# Substitutions in a minibinder against a Hydrotalea hemerythrin-like domain-containing protein

Target sequence: MPIKRSEAMQPLSRQHHNALLFCLLLKKGIAKKADNSVMKDFCISFWENDLMHHFQLEEDLLYSLGNTYPVLQSGLLQMKDEHTALQQYMNQIKIHVTYAILTEYVNLLEKHVRFEERILFPHIENTINSNILQQIGKALVQEEEHNCLQYPIHFWE

Starting binder sequence: VLNLTAEERAQALEIFEDASDFYGDYVEQGRSREFERQLLEFFRVLFDEEQARMLAELYLEYFAQ

Computed backbone of the complex, before any changes:
């Protein structure tokens, strides 16, 4: 059987899939020049209700794996650095939203999700002890995602 | 038969590539119908209803094998 996403990590992957939908909606809004203040509120809502918790889970559950598995250190550092950069863009969006900042934010978020799905998570799953992976999975079993199409203002339409 | 511009083809291919990161996992979780609905939602963002349905069906027929 080819290697595939472990059951333990699947809740984080579902949250990633929802984040890619968020990116698609935001990119469509940017392309049609939707109202910046509406798109700002969309970004803040998704950050506060979904992304911030998601990033905290990854940092709490995954970042310390680099202490036990040094081969993972560079990927885990990239994860944390990209989380920090996304927070910095969110801070800029809150202060003074522009189409340029929204574009940089959404492009980084999309790249970040793809990095984790295609590079980091497979590397973790192929490296760490299965008992450790199972413990991570127990911490994630109740995790859900909020479909971002439920946002009430469909600026992308 | 779909009449997509070069840009529309590139957008559809990007959705196909992303879909391939998740499809197998949803099937293993017993959530394949949930994925099929979500895939259609992705295409509906960029394409009209008929195009979105055709693109989702194309993915499931040729790429989800």
């Amino acid at each position: 059987m080819p290697i595939k996403r472990s059951e333990a990590m699947q809740p984080l992957s579902r949250q990633h899939h929802n984040a890619l939908l968020f990116c698609l909606l935001l990119k469509k809004g940017i392309a049609k020049k939707a109202d910046n203040s509406v798109m700002k509120d969309f970004c803040i809502s998704f950050w506060e209700n979904d992304l911030m918790h998601h990033f905290q889970l990854e940092e709490d559950l995954l970042y310390s794996l680099g202490n036990t598995y040094p081969v993972l250190q560079s990927g885990l550092l990239q994860m944390k650095d990209e989380h920090t950069a996304l927070q910095q863009y969110m801070n800029q969006i809150k202060i003074h939203v522009t189409y340029a900042i929204l574009t940089e934010y959404v492009n980084l978020l999309e790249k970040h999700v793809r990095f984790e799905e295609r590079i980091l998570f497979p590397h973790i799953e192929n490296t760490i002890n299965s008992n450790i992976l199972q413990q991570i999975g127990k911490a994630l079993v109740q995790e859900e995602e909020h479909n971002c199409l439920q946002y009430p203002i469909h600026f992308w339409e | 038969v779909l009449n997509l511009t070069a840009e529309e083809r590139a957008q559809a291919l990007e959705i196909f590539e992303d879909a391939s990161d998740f499809y197998g996992d949803y099937v293993e979780q017993g959530r394949s119908r949930e994925f099929e609905r979500q895939l259609l939602e992705f295409f509906r963002v960029l394409f009209d209803e008929e195009q979105a349905r055709m693109l989702a069906e194309l993915y499931l027929e040729y790429f989800a094998q």

All structures and outcomes below reflect a computational prediction of the interface, and none was measured experimentally.

## Candidate 1: D21E, Y26W

Substituting D to E at position 21 and Y to W at position 26, both in binder helix 1, left the modelled interface essentially unchanged. E21 kept the salt bridge to target R118 and reached target I3. W26 lay against target H17 but gave up tyrosine's hydrogen bond to it. The starting design remained the current lead.

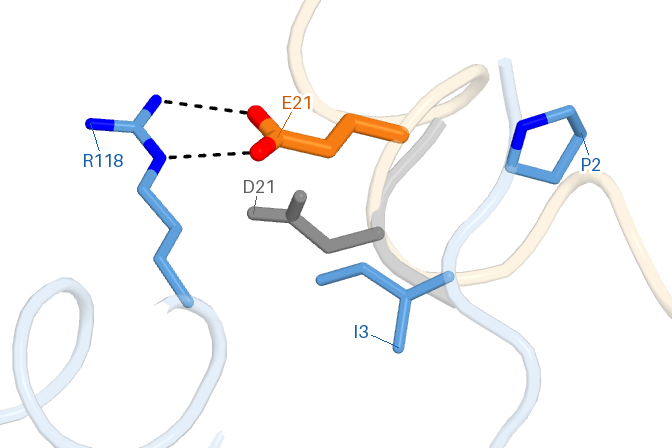
D to E at position 21 beside target I3 and R118, with the old side chain gray, the new one orange and target residues blue. Here and below, any dashes link polar atoms that lie close in one sampled model; the description keeps to bonds found in a majority of the models.

## Candidate 2: E17M, D18E, D21M

With E to M at position 17, D to E at 18 and D to M at 21, the modelled interface deteriorated sharply. Both aspartates had paired with target R118, and neither replacement did, a likely cause. E18 still bridged to target R114 but approached the like-charged target E110. M17 made no lasting contact.

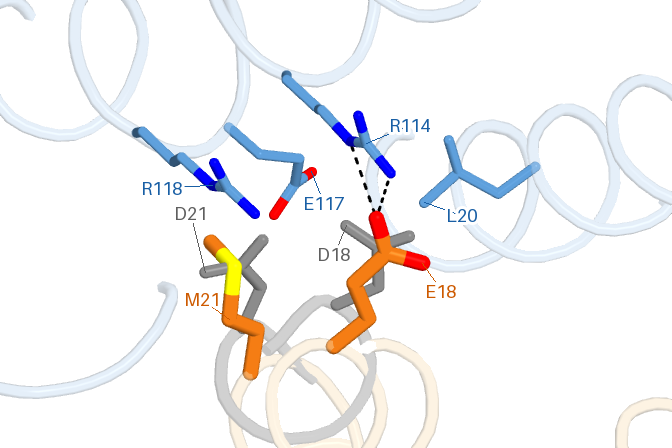
D to E at position 18 and D to M at 21, with target R114 and R118.

## Candidate 3: D25S, E28Q, F42H

D to S at position 25, E to Q at 28 and F to H at 42 produced no clear predicted change, and were not kept. S25 removed a negative charge near target E117, while Q28 exchanged contact with target K4 for a hydrogen bond to target Q10. In helix 2, H42 retained phenylalanine's contacts with target H17, L21 and L24, but not L20.

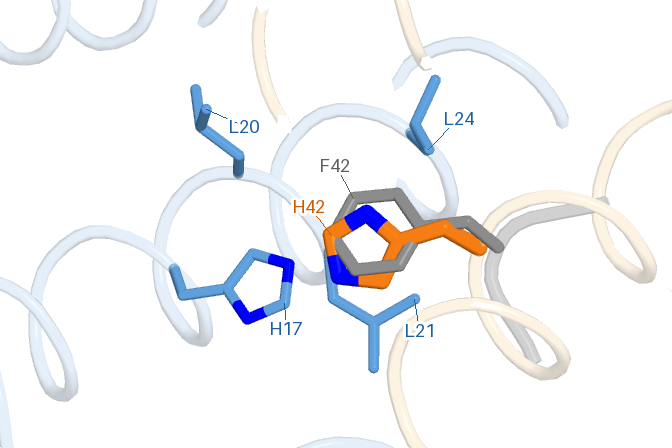
F to H at position 42 among target H17, L20, L21 and L24.

## Candidate 4: E14Y, D25Y

E to Y at position 14 with D to Y at 25 gave a large predicted loss. Y14 touched target L24 and hydrogen-bonded to target E110, but forfeited the salt bridges to target K27 and R114. Y25 lost aspartate's hydrogen bond to the target R5 backbone. Aromatic bulk may suit these polar surroundings poorly.

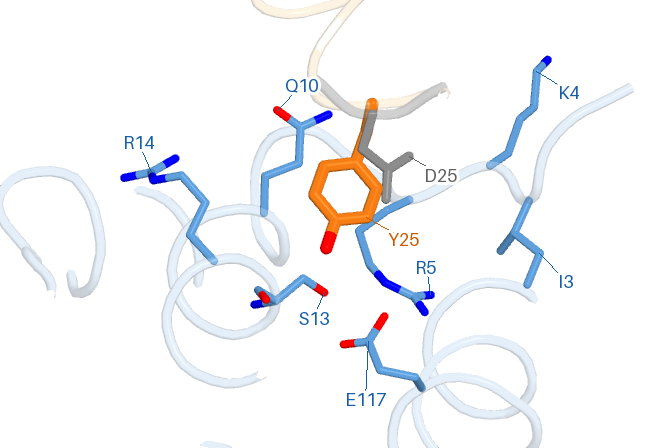
D to Y at position 25 near target R5, Q10 and S13.

## Candidate 5: F22Y, F35L, E41Y

F to Y at position 22, F to L at 35 and E to Y at 41 made a much poorer predicted binder. F22 had nestled among target S13, H16, H17, L20 and E117. Y22 lost S13 and H16, suggesting little room for a hydroxyl. L35 no longer reached target H17, and Y41 lacked glutamate's hydrogen bond to target N147.

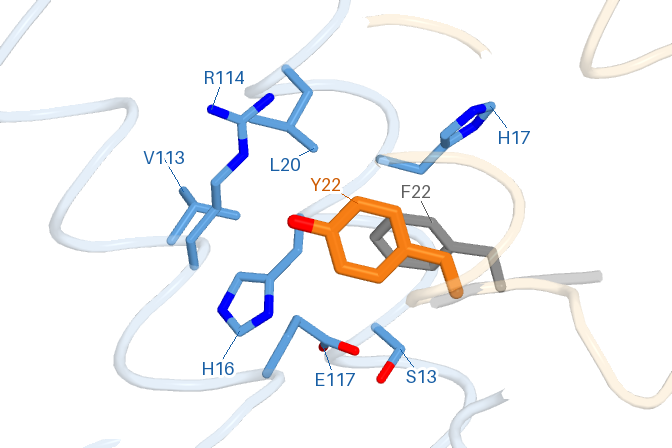
F to Y at position 22 among target S13, H16, H17, L20 and E117.

## Candidate 6: D25S, F63A

D to S at position 25 with F to A at 63 was favored by the calculation, and this candidate became the current lead. S25 gave up contact with target R5, stayed against Q10 and formed a backbone-mediated hydrogen bond with R14. It may also have relieved repulsion from target E117.

In helix 3, F63 had made no stable contact and A63 only grazed target P2, but binder Y62 gained a hydrogen bond to the target M1 backbone. Neither substitution can be credited alone, and S25 had brought no net gain with different partners in candidate 3.

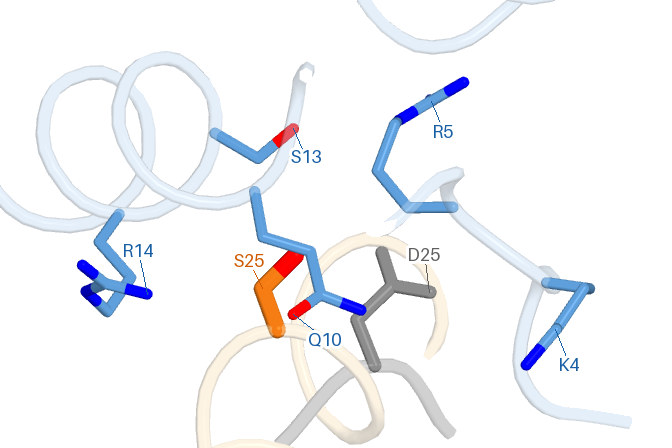
D to S at position 25 near target R5, Q10 and R14.

## Candidate 7: F42Q, L46N

After F to Q at position 42 and L to N at 46, the modelled interface was comparable to that of the current lead, which was retained. Q42 lost target L20, kept L21 and L24, and hydrogen-bonded to H17, including its backbone. N46 largely withdrew from target L24. The new polar bonds may have offset the reduced hydrophobic packing.

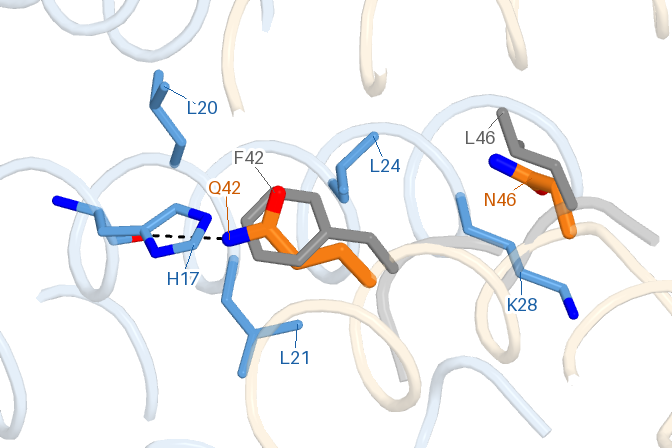
F to Q at position 42 and L to N at 46, with target H17, L21, L24 and K28.

## Candidate 8: E28R, F35Y

The calculation strongly disfavored E to R at position 28 combined with F to Y at 35. In the current lead, E28 formed a salt bridge with target K4 and a hydrogen bond with Q10. Arginine, whose charge matches that of K4, made neither. Y35 lost contact with target H17, and the binder shifted on the target.

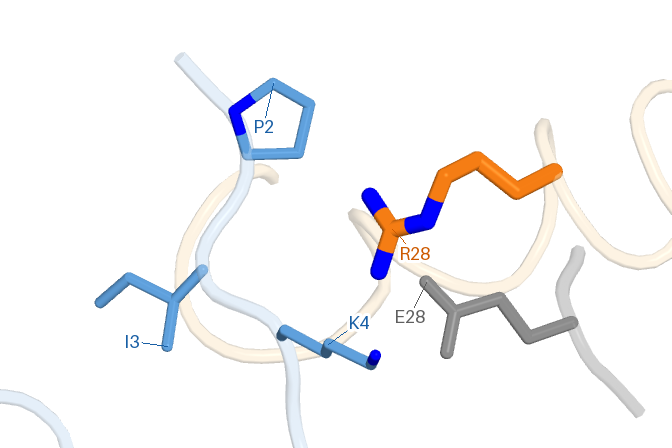
E to R at position 28 near target P2, I3 and K4, with the old binder superposed on the new pose.

## Candidate 9: F22Y, L46F, Y62A

A large predicted loss followed F to Y at position 22, L to F at 46 and Y to A at 62. No reliable binding mode emerged, so the new contacts could not be assessed. The substitutions altered the closely surrounded F22, enlarged the residue facing target L24 and removed the ring that had rested on target M1.

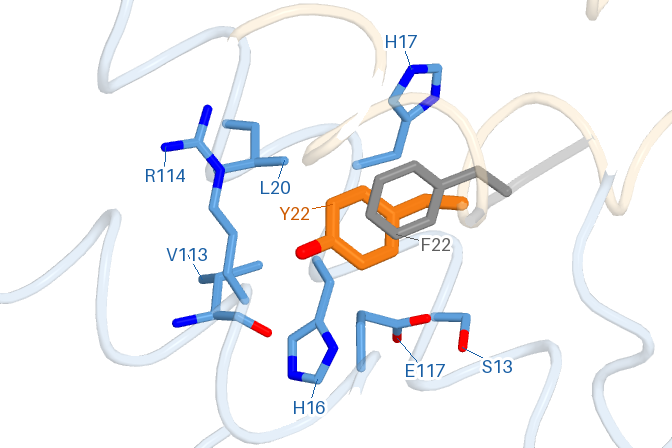
F to Y at position 22 near target S13, H16, H17 and L20, with the variant superposed on the earlier pose.

## Candidate 10: I15M, F22P, R31S

I to M at position 15, F to P at 22 and R to S at 31 yielded a far poorer predicted binder, whose placement was uncertain. Proline removed the aromatic ring and probably disrupted helix 1. Serine could not replace the salt bridge between R31 and target E145, whereas I15 had only brushed target L24.

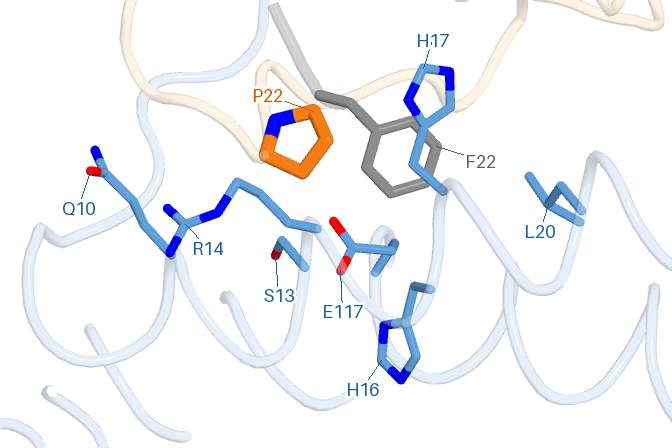
F to P at position 22 near target H16, H17 and L20, with the variant superposed on the earlier pose.

## Candidate 11: S20W, E41L

The modelled interface deteriorated with S to W at position 20 and E to L at 41. W20 rested on target M1 and P2 but lost serine's backbone-to-backbone hydrogen bond with I3, perhaps because its bulk held the target's N-terminal loop away. L41 touched target L149, as glutamate had.

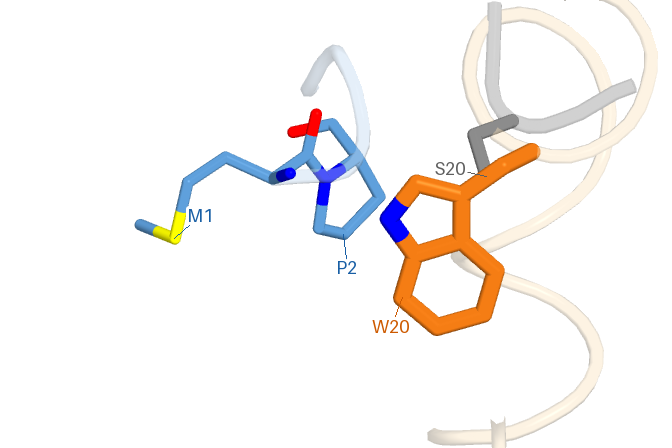
S to W at position 20 beside target M1 and P2.

## Candidate 12: D21K, Q38M

D to K at position 21 with Q to M at 38 was heavily disfavored by the calculation. Lysine replaced the salt bridge to target R118 with a pair of neighboring positive charges. M38 preserved glutamine's contact with target H17, making the charge reversal the likelier explanation.

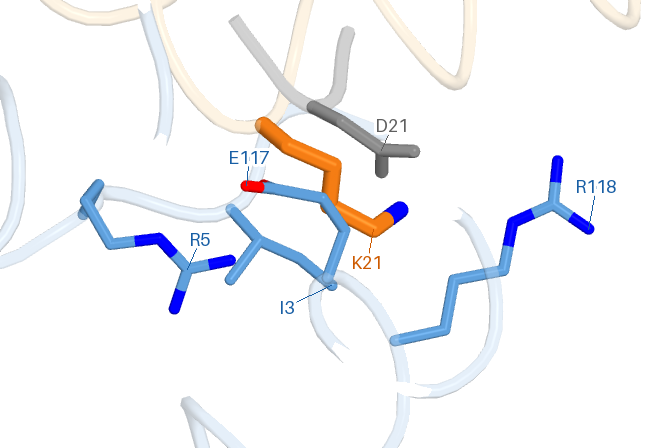
D to K at position 21 near target I3, E117 and R118.

## Candidate 13: S20F, F42Y

S to F at position 20 and F to Y at 42 brought a predicted loss. Like tryptophan, F20 touched target M1 and P2 without bonding to the I3 backbone. Y42 kept target L21 and L24 but lost H17 and L20. The binder moved, and F22 lost target S13, suggesting that the larger side chains disturbed the fit.

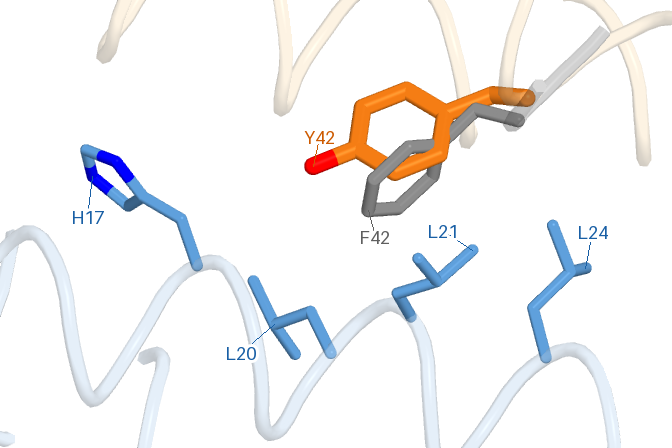
F to Y at position 42 with target H17, L20, L21 and L24.

## Candidate 14: Q38L, F42Q

Q to L at position 38 with F to Q at 42 was neutral in the calculation and was not carried forward. L38 maintained contact with target H17, while Q42 retained only target L24. Binder E14 regained its salt bridge to target K27, possibly compensating.

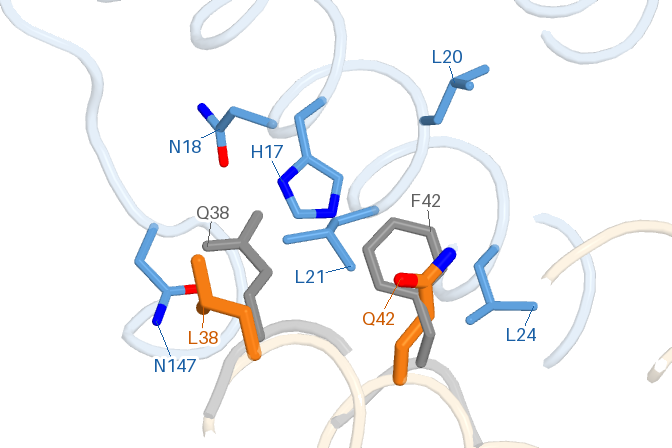
Q to L at position 38 and F to Q at 42, with target H17, L21 and L24.

## Candidate 15: S20N, Q38L, L46N

The modelled interface improved with S to N at position 20, Q to L at 38 and L to N at 46, making this candidate the current lead. Unlike the aromatic residues, N20 reached target M1 and P2 while preserving the backbone bond to I3. L38 stayed against target H17, and N46 scarcely reached target L24 and K28.

L38 and N46 had each appeared in neutral candidates, which points to N20 as the source of the gain. Both had then been paired with Q42, however, so this remains an inference.

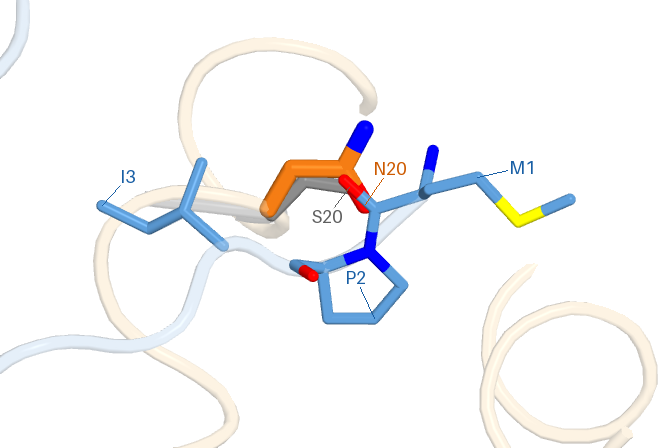
S to N at position 20 beside target M1, P2 and I3.

## Candidate 16: Y23R, L38P, Y62H

Y to R at position 23, L to P at 38 and Y to H at 62 caused a large predicted loss. R23 and P38 kept their respective contacts with target P2 and H17, although proline probably strained helix 2. H62 lost tyrosine's packing and hydrogen bond with target M1, and binder N20 also lost M1.

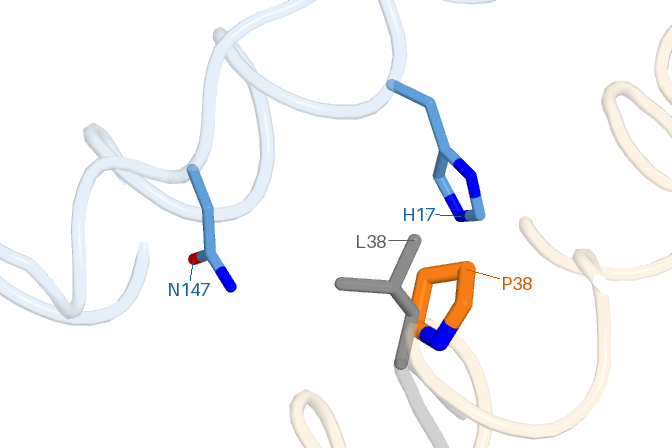
L to P at position 38 near target H17 and N147.

## Candidate 17: D18N, Y59P

With D to N at position 18 and Y to P at 59, the candidate was a much poorer predicted binder. Neutral N18 hydrogen-bonded to target R114 but lost the salt bridges to R114 and R118 and the contact with L20. Y59 had only skimmed target P2, yet proline may have distorted helix 3, since Y62 lost its hydrogen bond to target M1.

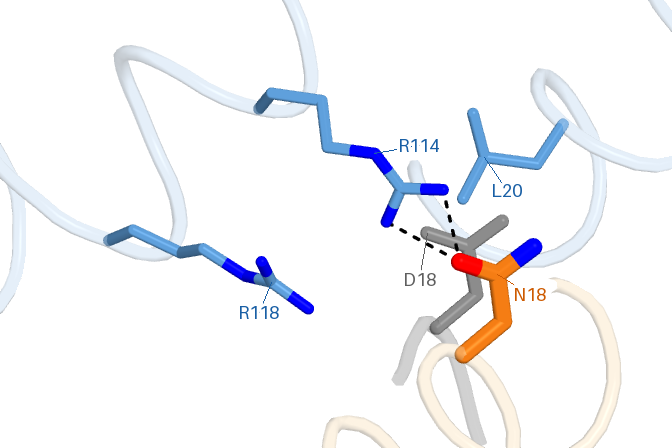
D to N at position 18 with target L20, R114 and R118.

## Final design and the target's preferences

Candidate 15 was the best overall, carrying N20, S25, L38, N46 and A63. Its interface was modelled with confidence, and it was a far better predicted binder than the starting design.

Final binder sequence: VLNLTAEERAQALEIFEDANDFYGSYVEQGRSREFERLLLEFFRVNFDEEQARMLAELYLEYAAQ

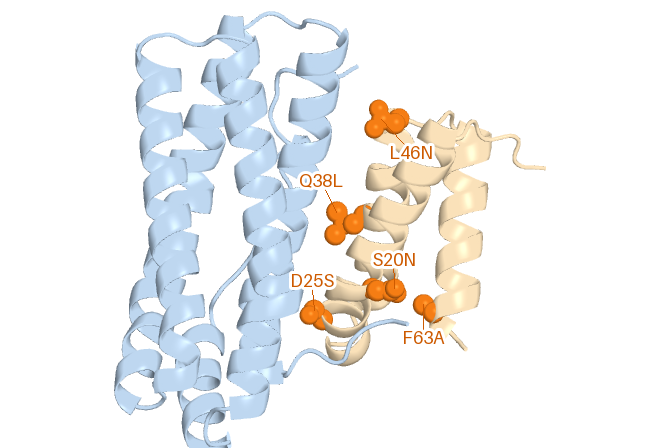
The final complex, with the target pale blue, the binder pale orange and side chains that differ from the start as orange spheres.

Because substitutions were always combined, preferences at single positions are inferred. The predictions favored acidic residues on helix 1 facing the target's basic side chains: E14 and D18 at R114, D18 and D or E at position 21 at R118, and E28 at K4, although glutamine was tolerated at 28. They also favored phenylalanine at 22, between target S13, H16, H17, L20 and E117, and at 35, against target H17.

Modest polar residues suited binder positions 20 and 25, with N20 and Y62 holding the target's N-terminus. Helix 2 was more permissive near target H17 and L24, accepting Q or L at 38, F, H or Q at 42, and L or N at 46.

The calculation disfavored candidates with positive charge at binder position 21 or 28, replacements for D18, F22, F35 or Y62, aromatic residues at 14, 20 or 25, tyrosine at 42, or proline within a helix.